The target is a TetR/AcrR family transcriptional regulator from Rhizobium.

Target sequence: MTEQSPKYVSTDTRRREIAAAVRALIVEKGIDGLRTRDVAARVGINIATLHYHVPSKEALLGLVMDTLQEEFIEQGQRVNQIALDPLGRLKLEIAEYKSLLVHKPDLLPLIEEIGKRARLDPLLEPKVRAMRINWHRRFVTILEEGRAAGQFRSTLDPEAGAHIVIGALVSFQYKPRHLLSLFDSVAEELIRSFTAAPI

Starting nanobody, numbered sequentially along the chain: QVQLVESGGGSVQAGGSLRLSCAASGYTSNDGYMAWFRQAPGKGDERVAVINTADGRTNYADSVKGRFTISQDNAKNTVYLQMNSLKPEDTALYYCASLNFLSEFEYEINWGQGTQVTVSS

Computed backbone of the complex, before any changes:
């Protein structure tokens, strides 16, 4: 058991500060322009302290992925504590993706760029895969529970349904911005395709 | 912006009752949830009760079922927690939360400051 101390709290805070600086520098300069010295300067720490935490560019990208995953899990936990029913939870997951598209336009491209590098990187690939699997699993769970509760049609395949939802949501990453006005109508069509038939 | 203000906390003997209020002001929505949480000393947060503000469906933590009742008064934009048969382990900071759909796929979460409930033996 490690000693309870300011060092532990400082270390986690420092990880998140480093990740935020890396995200900002990638937006400004691209992944290829990312340098550890610029990260250290942005955070206000010396290079030795940075190297202790993150010894390479790939480790910096891995830290970004780790902290993003932590943020997504924390947000999902807060929402799930308040939502009562699977349909409400589905709407909230869709709303969360819409919020990323609308309010954090740099984030999804950043994740995509890291994902491209991850295909051949044994440090990054498992982190990108885990994020993708966890997101998919959240939809599978919602659809399974909604089918069991009668909120979604009894013929729904939750695995296939999750792929359909994610595919439709991700497609908005590649549309011209003025077509974001279609988001709600596309999401409504998805929900109608999953719900029980009218009585 | 929704603002949530709790009231009705205080000290009571075991077996007693209290009624907490959570008044919402600012933007109001007919589609969402209101919930009561509590944080006891040295423990994490517990969702005590929740109500769907559109249809009135409720859910309770097992620890309070049969003793606590959540209700709403839409005319006053207020949610209540009636707490009966109080036990010393119910001692906590009680706070409310709202989750409001601003549109079908947009939402906002707001948290109150909380009101202290102390139950003595």
């Amino acid at each position: 058991m490690t000693e309870q101390s300011p060092k532990y709290v400082s270390t986690d805070t420092r990880r998140r500060e480093i990740a935020a600086a890396v995200r900002a520098l990638i937006v400004e300069k691209g992944i290829d322009g990312l340098r550890t010295r610029d990260v250290a300067a942005r955070v206000g720490i010396n290079i030795a302290t940075l190297h202790y935490h993150v010894p390479s560019k790939e480790a910096l990208l891995g830290l970004v992925m780790d902290t993003l995953q932590e943020e997504f899990i924390e947000q999902g936990q807060r929402v799930n504590q308040i939502a009562l029913d699977p349909l409400g939870r589905l709407k909230l997951e869709i709303a969360e993706y819409k919020s990323l598209l609308v309010h954090k336009p740099d984030l999804l491209p950043l994740i995509e760029e890291i994902g491209k590098r991850a295909r051949l990187d044994p440090l990054l690939e498992p982190k990108v895969r885990a994020m993708r699997i966890n997101w998919h699993r959240r939809f599978v769970t919602i659809l399974e529970e909604g089918r069991a509760a009668g909120q979604f049609r009894s013929t729904l395949d939750p695995e296939a349904g999750a792929h359909i939802v994610i595919g439709a949501l991700v497609s908005f990453q590649y549309k011209p911005r003025h077509l974001l006005s279609l988001f709600d109508s596309v999401a409504e069509e998805l929900i109608r395709s999953f719900t029980a038939a009218p009585i | 912006q929704v603002q949530l203000v709790e009231s009705g906390g205080g000290s009571v003997q075991a077996g007693g009752s209290l009624r907490l209020s959570c008044a919402a002001s600012g933007y109001t929505s007919n589609d969402g949830y209101m919930a009561w949480f509590r944080q006891a000393p040295g423990k994490g947060d517990e969702r005590v009760a929740v109500i769907n503000t559109a249809d009135g469906r409720t859910n309770y933590a097992d620890s309070v079922k049969g003793r606590f009742t959540i209700s709403q008064d839409n005319a006053k934009n207020t949610v209540y927690l009636q707490m009966n048969s109080l036990k010393p382990e119910d001692t906590a900071l009680y706070y409310c939360a709202s989750l409001n759909f601003l549109s079908e796929f947009e939402y906002e979460i707001n948290w109150g400051q909380g009101t202290q409930v102390t139950v003595s033996s």

Every structure and binding effect described here is a computed prediction, not a measurement.

Would you expect Y to M at position 107 to loosen this binder's hold on the target? Yes, the predicted hold loosens. In CDR3, Y107 lies against the target's V79, L92 and A95 and hydrogen-bonds to its E96. Methionine has neither ring nor hydroxyl, and the variant cannot be placed reliably on the target. The starting design remains the incumbent, the best so far.

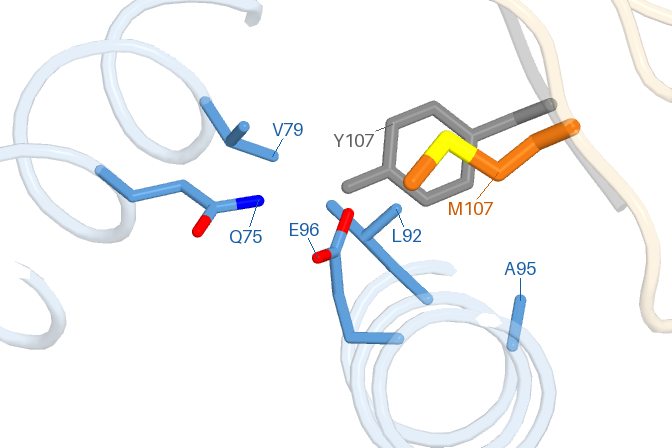
Y to M at position 107 near Q75, V79, L92, A95 and E96, with the old side chain gray, the new one orange and target residues blue. In every panel, a dashed line is a polar contact in that particular model; the discussion ignores those that don't recur across predictions.

If a variant with E to K at position 104 were made, would it lose grip on the target? No, its modelled grip tightens, and it becomes the incumbent. E104, in CDR3, forms a salt bridge with the target's K91 but sits close to the similarly charged E188. Lysine turns that likely repulsion into a salt bridge with E188, while K91 finds a new partner in the binder's D31.

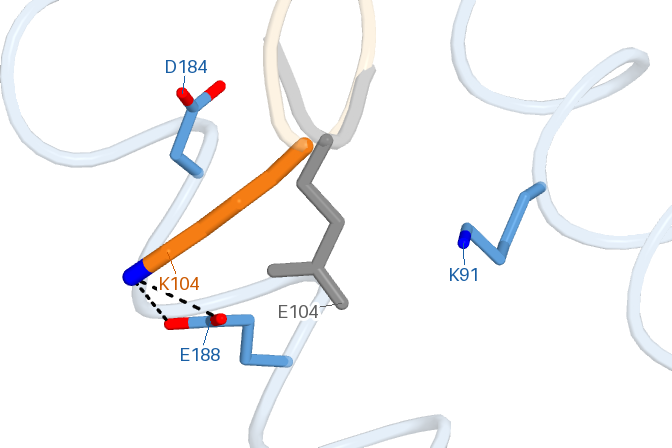
E to K at position 104, with the target's K91, D184 and E188.

Would Y to K at position 33, V to I at 50 and Y to S at 107 together disrupt binding? Yes, predicted binding is severely disrupted, and the incumbent stays. In the incumbent, Y33 of CDR1 touches the target's I82 and A83 and hydrogen-bonds to D85, V50 of CDR2 meets L84, and Y107 bonds to both Q75 and E96. The variant has no dependable pose. Losing two interface tyrosines is a plausible cause, but this step cannot divide the blame.

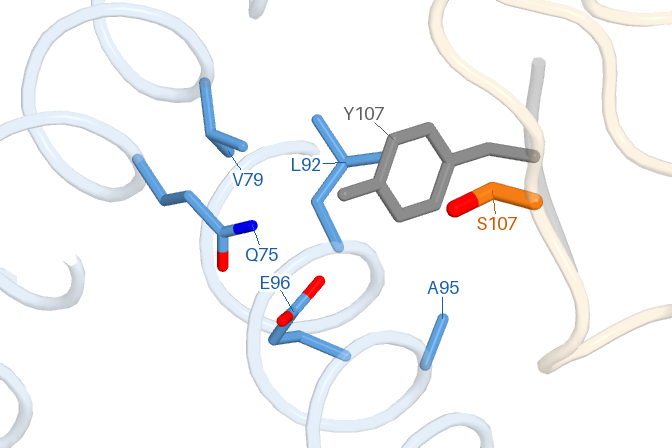
Y to S at position 107, with the target's Q75, V79, L92, A95 and E96.

If you tried Y to M at position 107 again, now alongside K104, what would you anticipate for binding? A steep predicted decline, so the tyrosine stays. M107 still reaches the target's L92, A95 and E96, but loses V79 and the hydrogen bonds to Q75 and E96. Hydrophobic contact alone seems insufficient here.

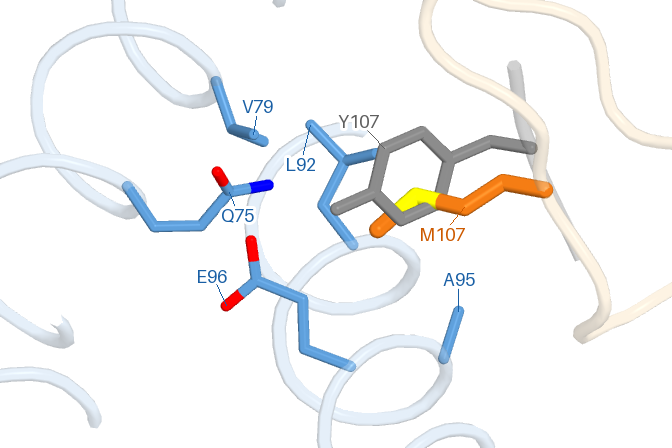
Y to M at position 107, beside the target's Q75, V79, L92, A95 and E96.

How does N to H at position 59 compare with the incumbent in affinity for the target? The two match closely in the prediction, and the mutation is not kept. Either side chain at this CDR2 position rests against the target's L84, and the histidine ring finds no additional partner.

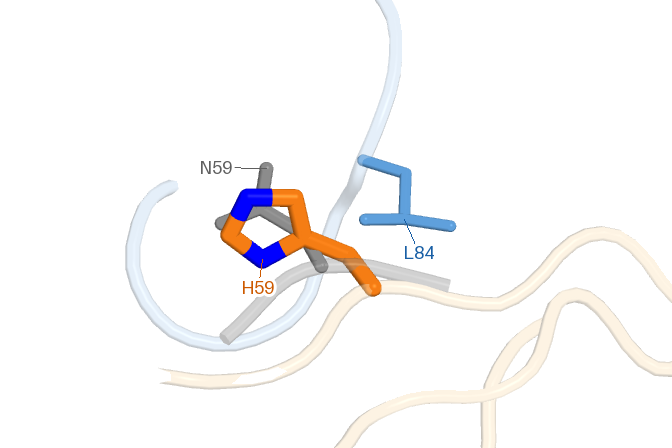
N to H at position 59, with the target's L84.

Would you expect Y to H at position 33, V to A at 50 and L to M at 99 to loosen the hold? No, the computed hold is about the same, and the incumbent stands. H33 keeps the target's I82 and A83 but drops the bond to D85, and A50 still touches L84. In CDR3, M99 adds V79 to leucine's contacts with I82 and L92. Elsewhere, the binder's A35 gains I82, its I109 and W111 lose it, and its R57 no longer pairs with D85. Gains and losses may cancel.

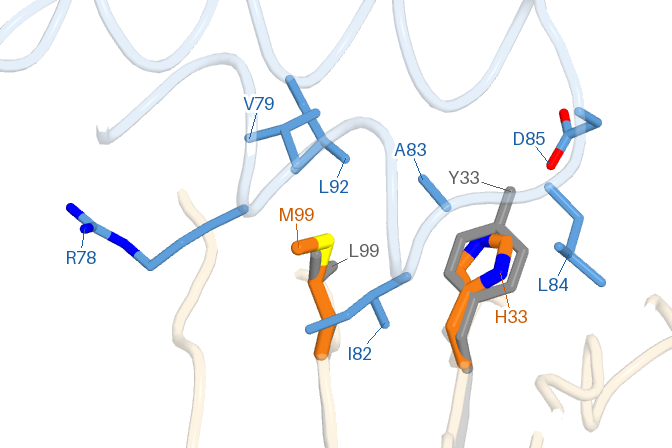
Y to H at position 33 and L to M at 99, with the target's R78, V79, I82, A83, L84, D85 and L92.

If a variant with D to L at position 31, I to D at 51 and L to D at 99 were made, would it lose grip? Yes, its predicted grip loosens greatly, no reliable pose emerges, and it is set aside. The mutations remove CDR1's salt bridge to the target's K91 and put a charge where L99 meets the hydrophobic I82 and L92. The binder's I51, in CDR2, has no lasting target contact, though aspartate there might unsettle the fold. Any of the three could contribute.

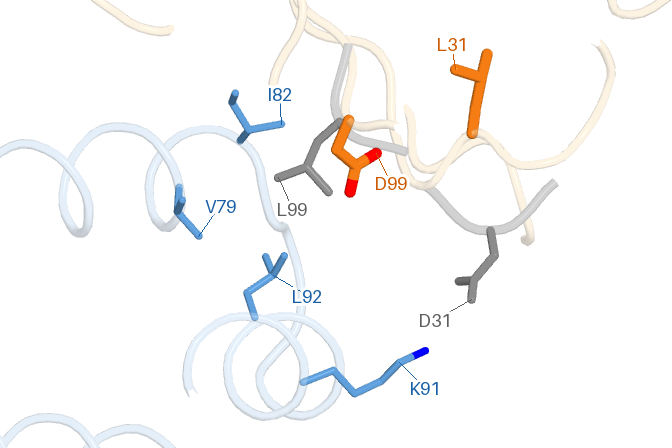
L to D at position 99 and D to L at 31, laid onto the earlier design's pose, with the target's V79, I82, K91 and L92.

Would F to I at position 105 disrupt binding? Yes, modelled binding weakens, so phenylalanine is retained. F105, in CDR3, nestles among the target's K91, I94, A95, D184, A187, E188 and I191. Isoleucine picks up K98 and F183 but gives up K91, E188 and I191, and the binder's Y107 loses its bond to Q75. The broad ring probably fills this site between helices better.

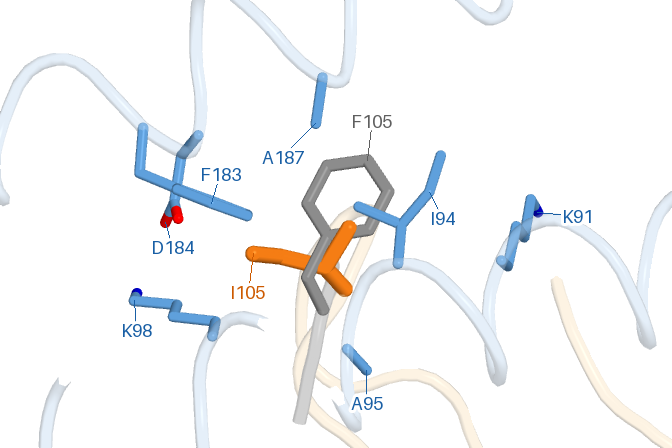
F to I at position 105, with the target's K91, I94, A95, K98, F183, D184 and A187.

If you tried Y to W at position 107, what would you anticipate? A large drop in predicted binding, leaving the incumbent in place. Tryptophan keeps the contacts with the target's V79, L92 and A95 but bonds to neither Q75 nor E96. As with methionine, the missing hydroxyl is a likely cause.

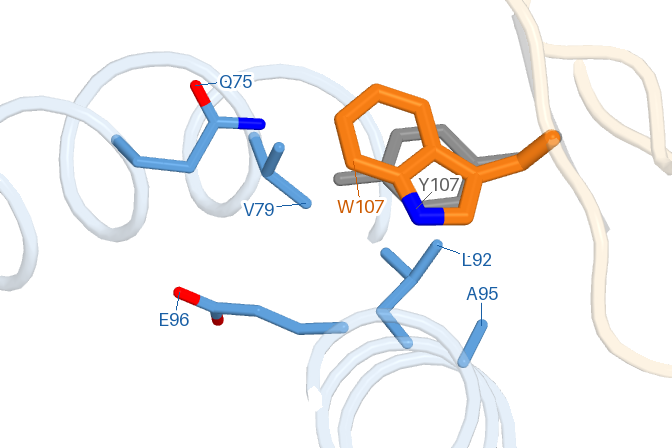
Y to W at position 107, with the target's Q75, V79, L92, A95 and E96.

How does L to Y at position 99 compare with the incumbent? Its predicted affinity falls far short, and leucine stays. Y99 keeps the target's I82 but loses L92. The binder's D31 also parts from K91, and its Y33 from A83 and D85, suggesting that the bulky ring displaces neighboring CDR1.

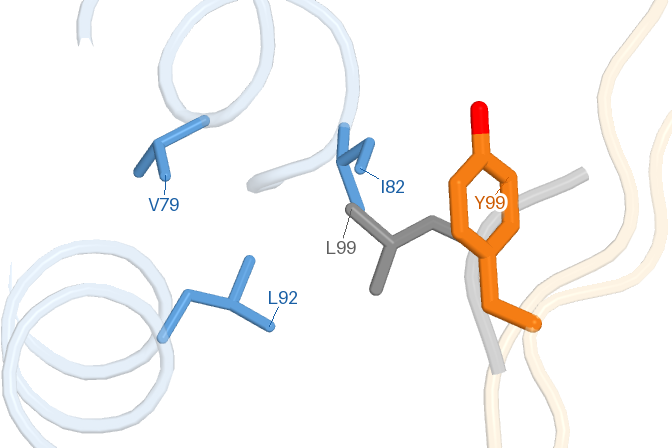
L to Y at position 99, with the target's V79, I82 and L92.

Would you expect R to K at position 57, S to K at 103 and I to L at 109 to loosen the hold? No, the predicted hold tightens, and all three pass into the new incumbent. In CDR2, K57 gives up arginine's salt bridge to the target's D85, which now accepts a hydrogen bond from the binder's N52. In CDR3, position 103 has no steady contact before or after, and L109 touches I82 as isoleucine did, while framework W111 loses I82. These contacts do not clearly explain the gain, and no single mutation can be credited.

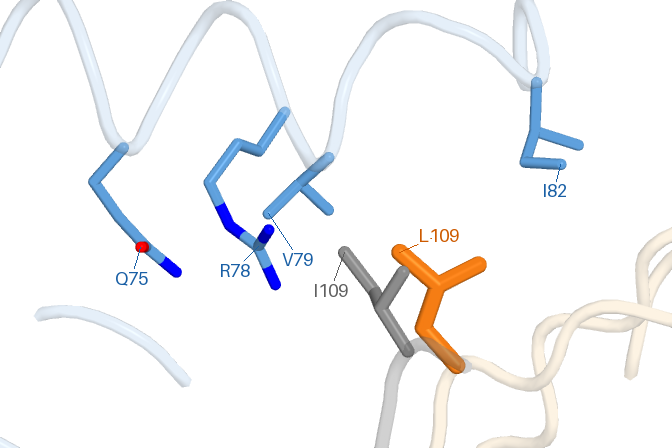
I to L at position 109, with the target's Q75, R78, V79 and I82.

If a variant with L to I at position 102 were made, would it lose grip? No, its computed grip stays about the same, and the incumbent is unchanged. Neither residue at this CDR3 position consistently touches the target. The binder's E106 gains contact with the target's K98, to no evident benefit.

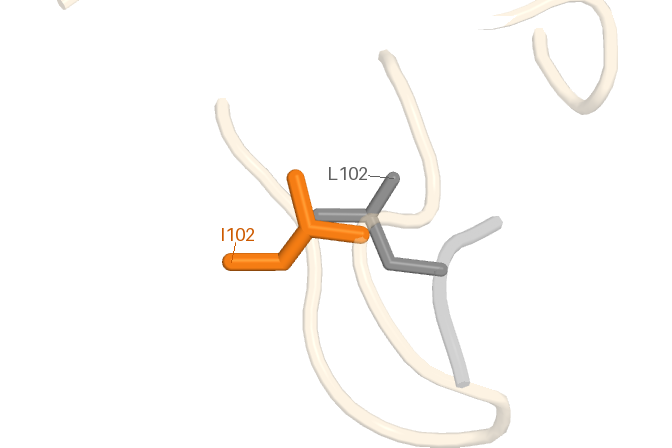
L to I at position 102, with no target residue close enough to draw.

Would K to L at position 104 disrupt binding? Yes, predicted binding suffers, so lysine is kept. In this incumbent, K104 lies against the target's D184, and its backbone hydrogen-bonds to K98. Leucine touches E188 instead, and the binder's N52 loses its bond to D85. Since lysine outperforms both glutamate and leucine, positive charge appears to suit this acidic patch.

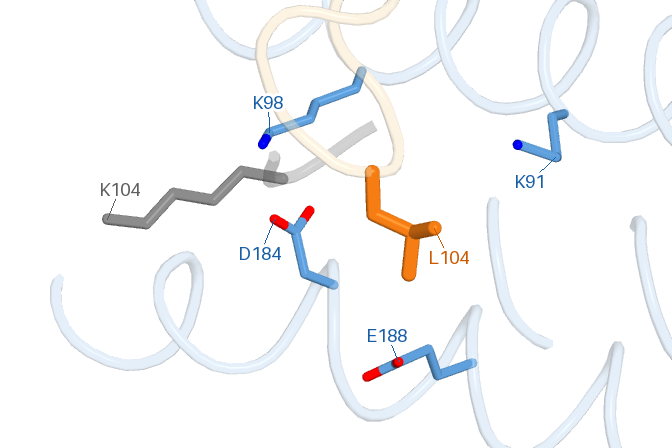
K to L at position 104, with the target's K91, K98, D184 and E188.

If you tried L to I at position 99, what would you anticipate? Essentially no change in predicted binding, and the mutation is not adopted. L99 by now rests on the target's L84, and isoleucine adds V79 and I82. A similarly sized hydrophobic residue seems to serve equally well, despite the extra contacts.

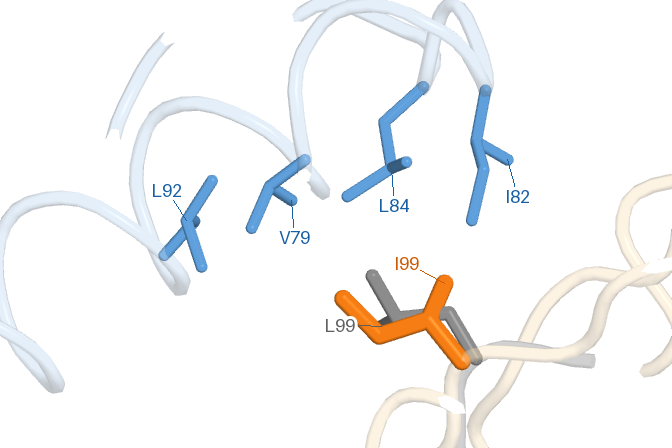
L to I at position 99, with the target's V79, I82, L84 and L92.

How does N to L at position 100 compare with the incumbent? It comes out ahead in predicted affinity and takes over. Neither side chain makes steady contact with the target, but the binder's L109 now reaches the target's V79. The benefit may be indirect, through the shape of CDR3, though the contacts do not establish this.

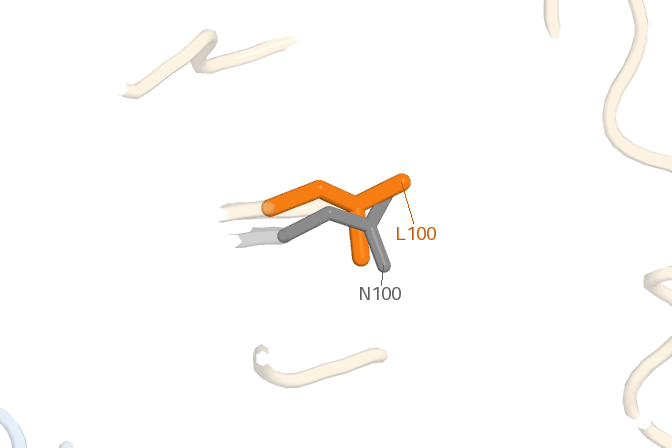
N to L at position 100, with no target residue close enough to draw.

That variant is the best overall. It carries K57, L100, K103, K104 and L109, has a confidently modelled interface, and is predicted to bind far better than the starting design.

Final sequence: QVQLVESGGGSVQAGGSLRLSCAASGYTSNDGYMAWFRQAPGKGDERVAVINTADGKTNYADSVKGRFTISQDNAKNTVYLQMNSLKPEDTALYYCASLLFLKKFEYELNWGQGTQVTVSS

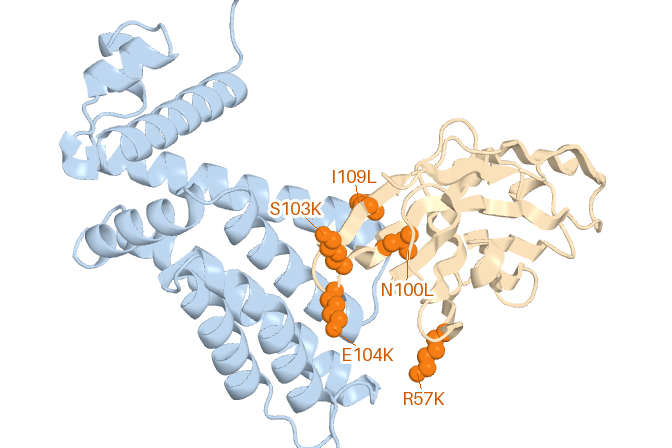
The whole final complex, with the target pale blue, the binder pale orange and side chains that differ from the start as orange spheres.

So what does this target want from a binder? The predictions favor a CDR3 that covers hydrophobic helical surface and satisfies the polar groups around it. That means tyrosine at 107, lying over the target's V79, L92 and A95 while bonding to Q75 and E96, and phenylalanine at 105, among I94, A187 and I191. Position 99 suits a medium-sized aliphatic residue, position 104 lysine near the target's D184 and E188, and position 100 leucine over asparagine.

Around this core, the best model pairs the binder's D31 with K91, E106 with K98, and Y33 and N52 with D85, while F101 covers L92, and F37 and L109 cover I82. None of these binder residues is tested alone. The predictions argue against replacing Y107, even with another aromatic, trading F105 for isoleucine, putting a bulky ring at 99, or leaving 104 acidic or hydrophobic.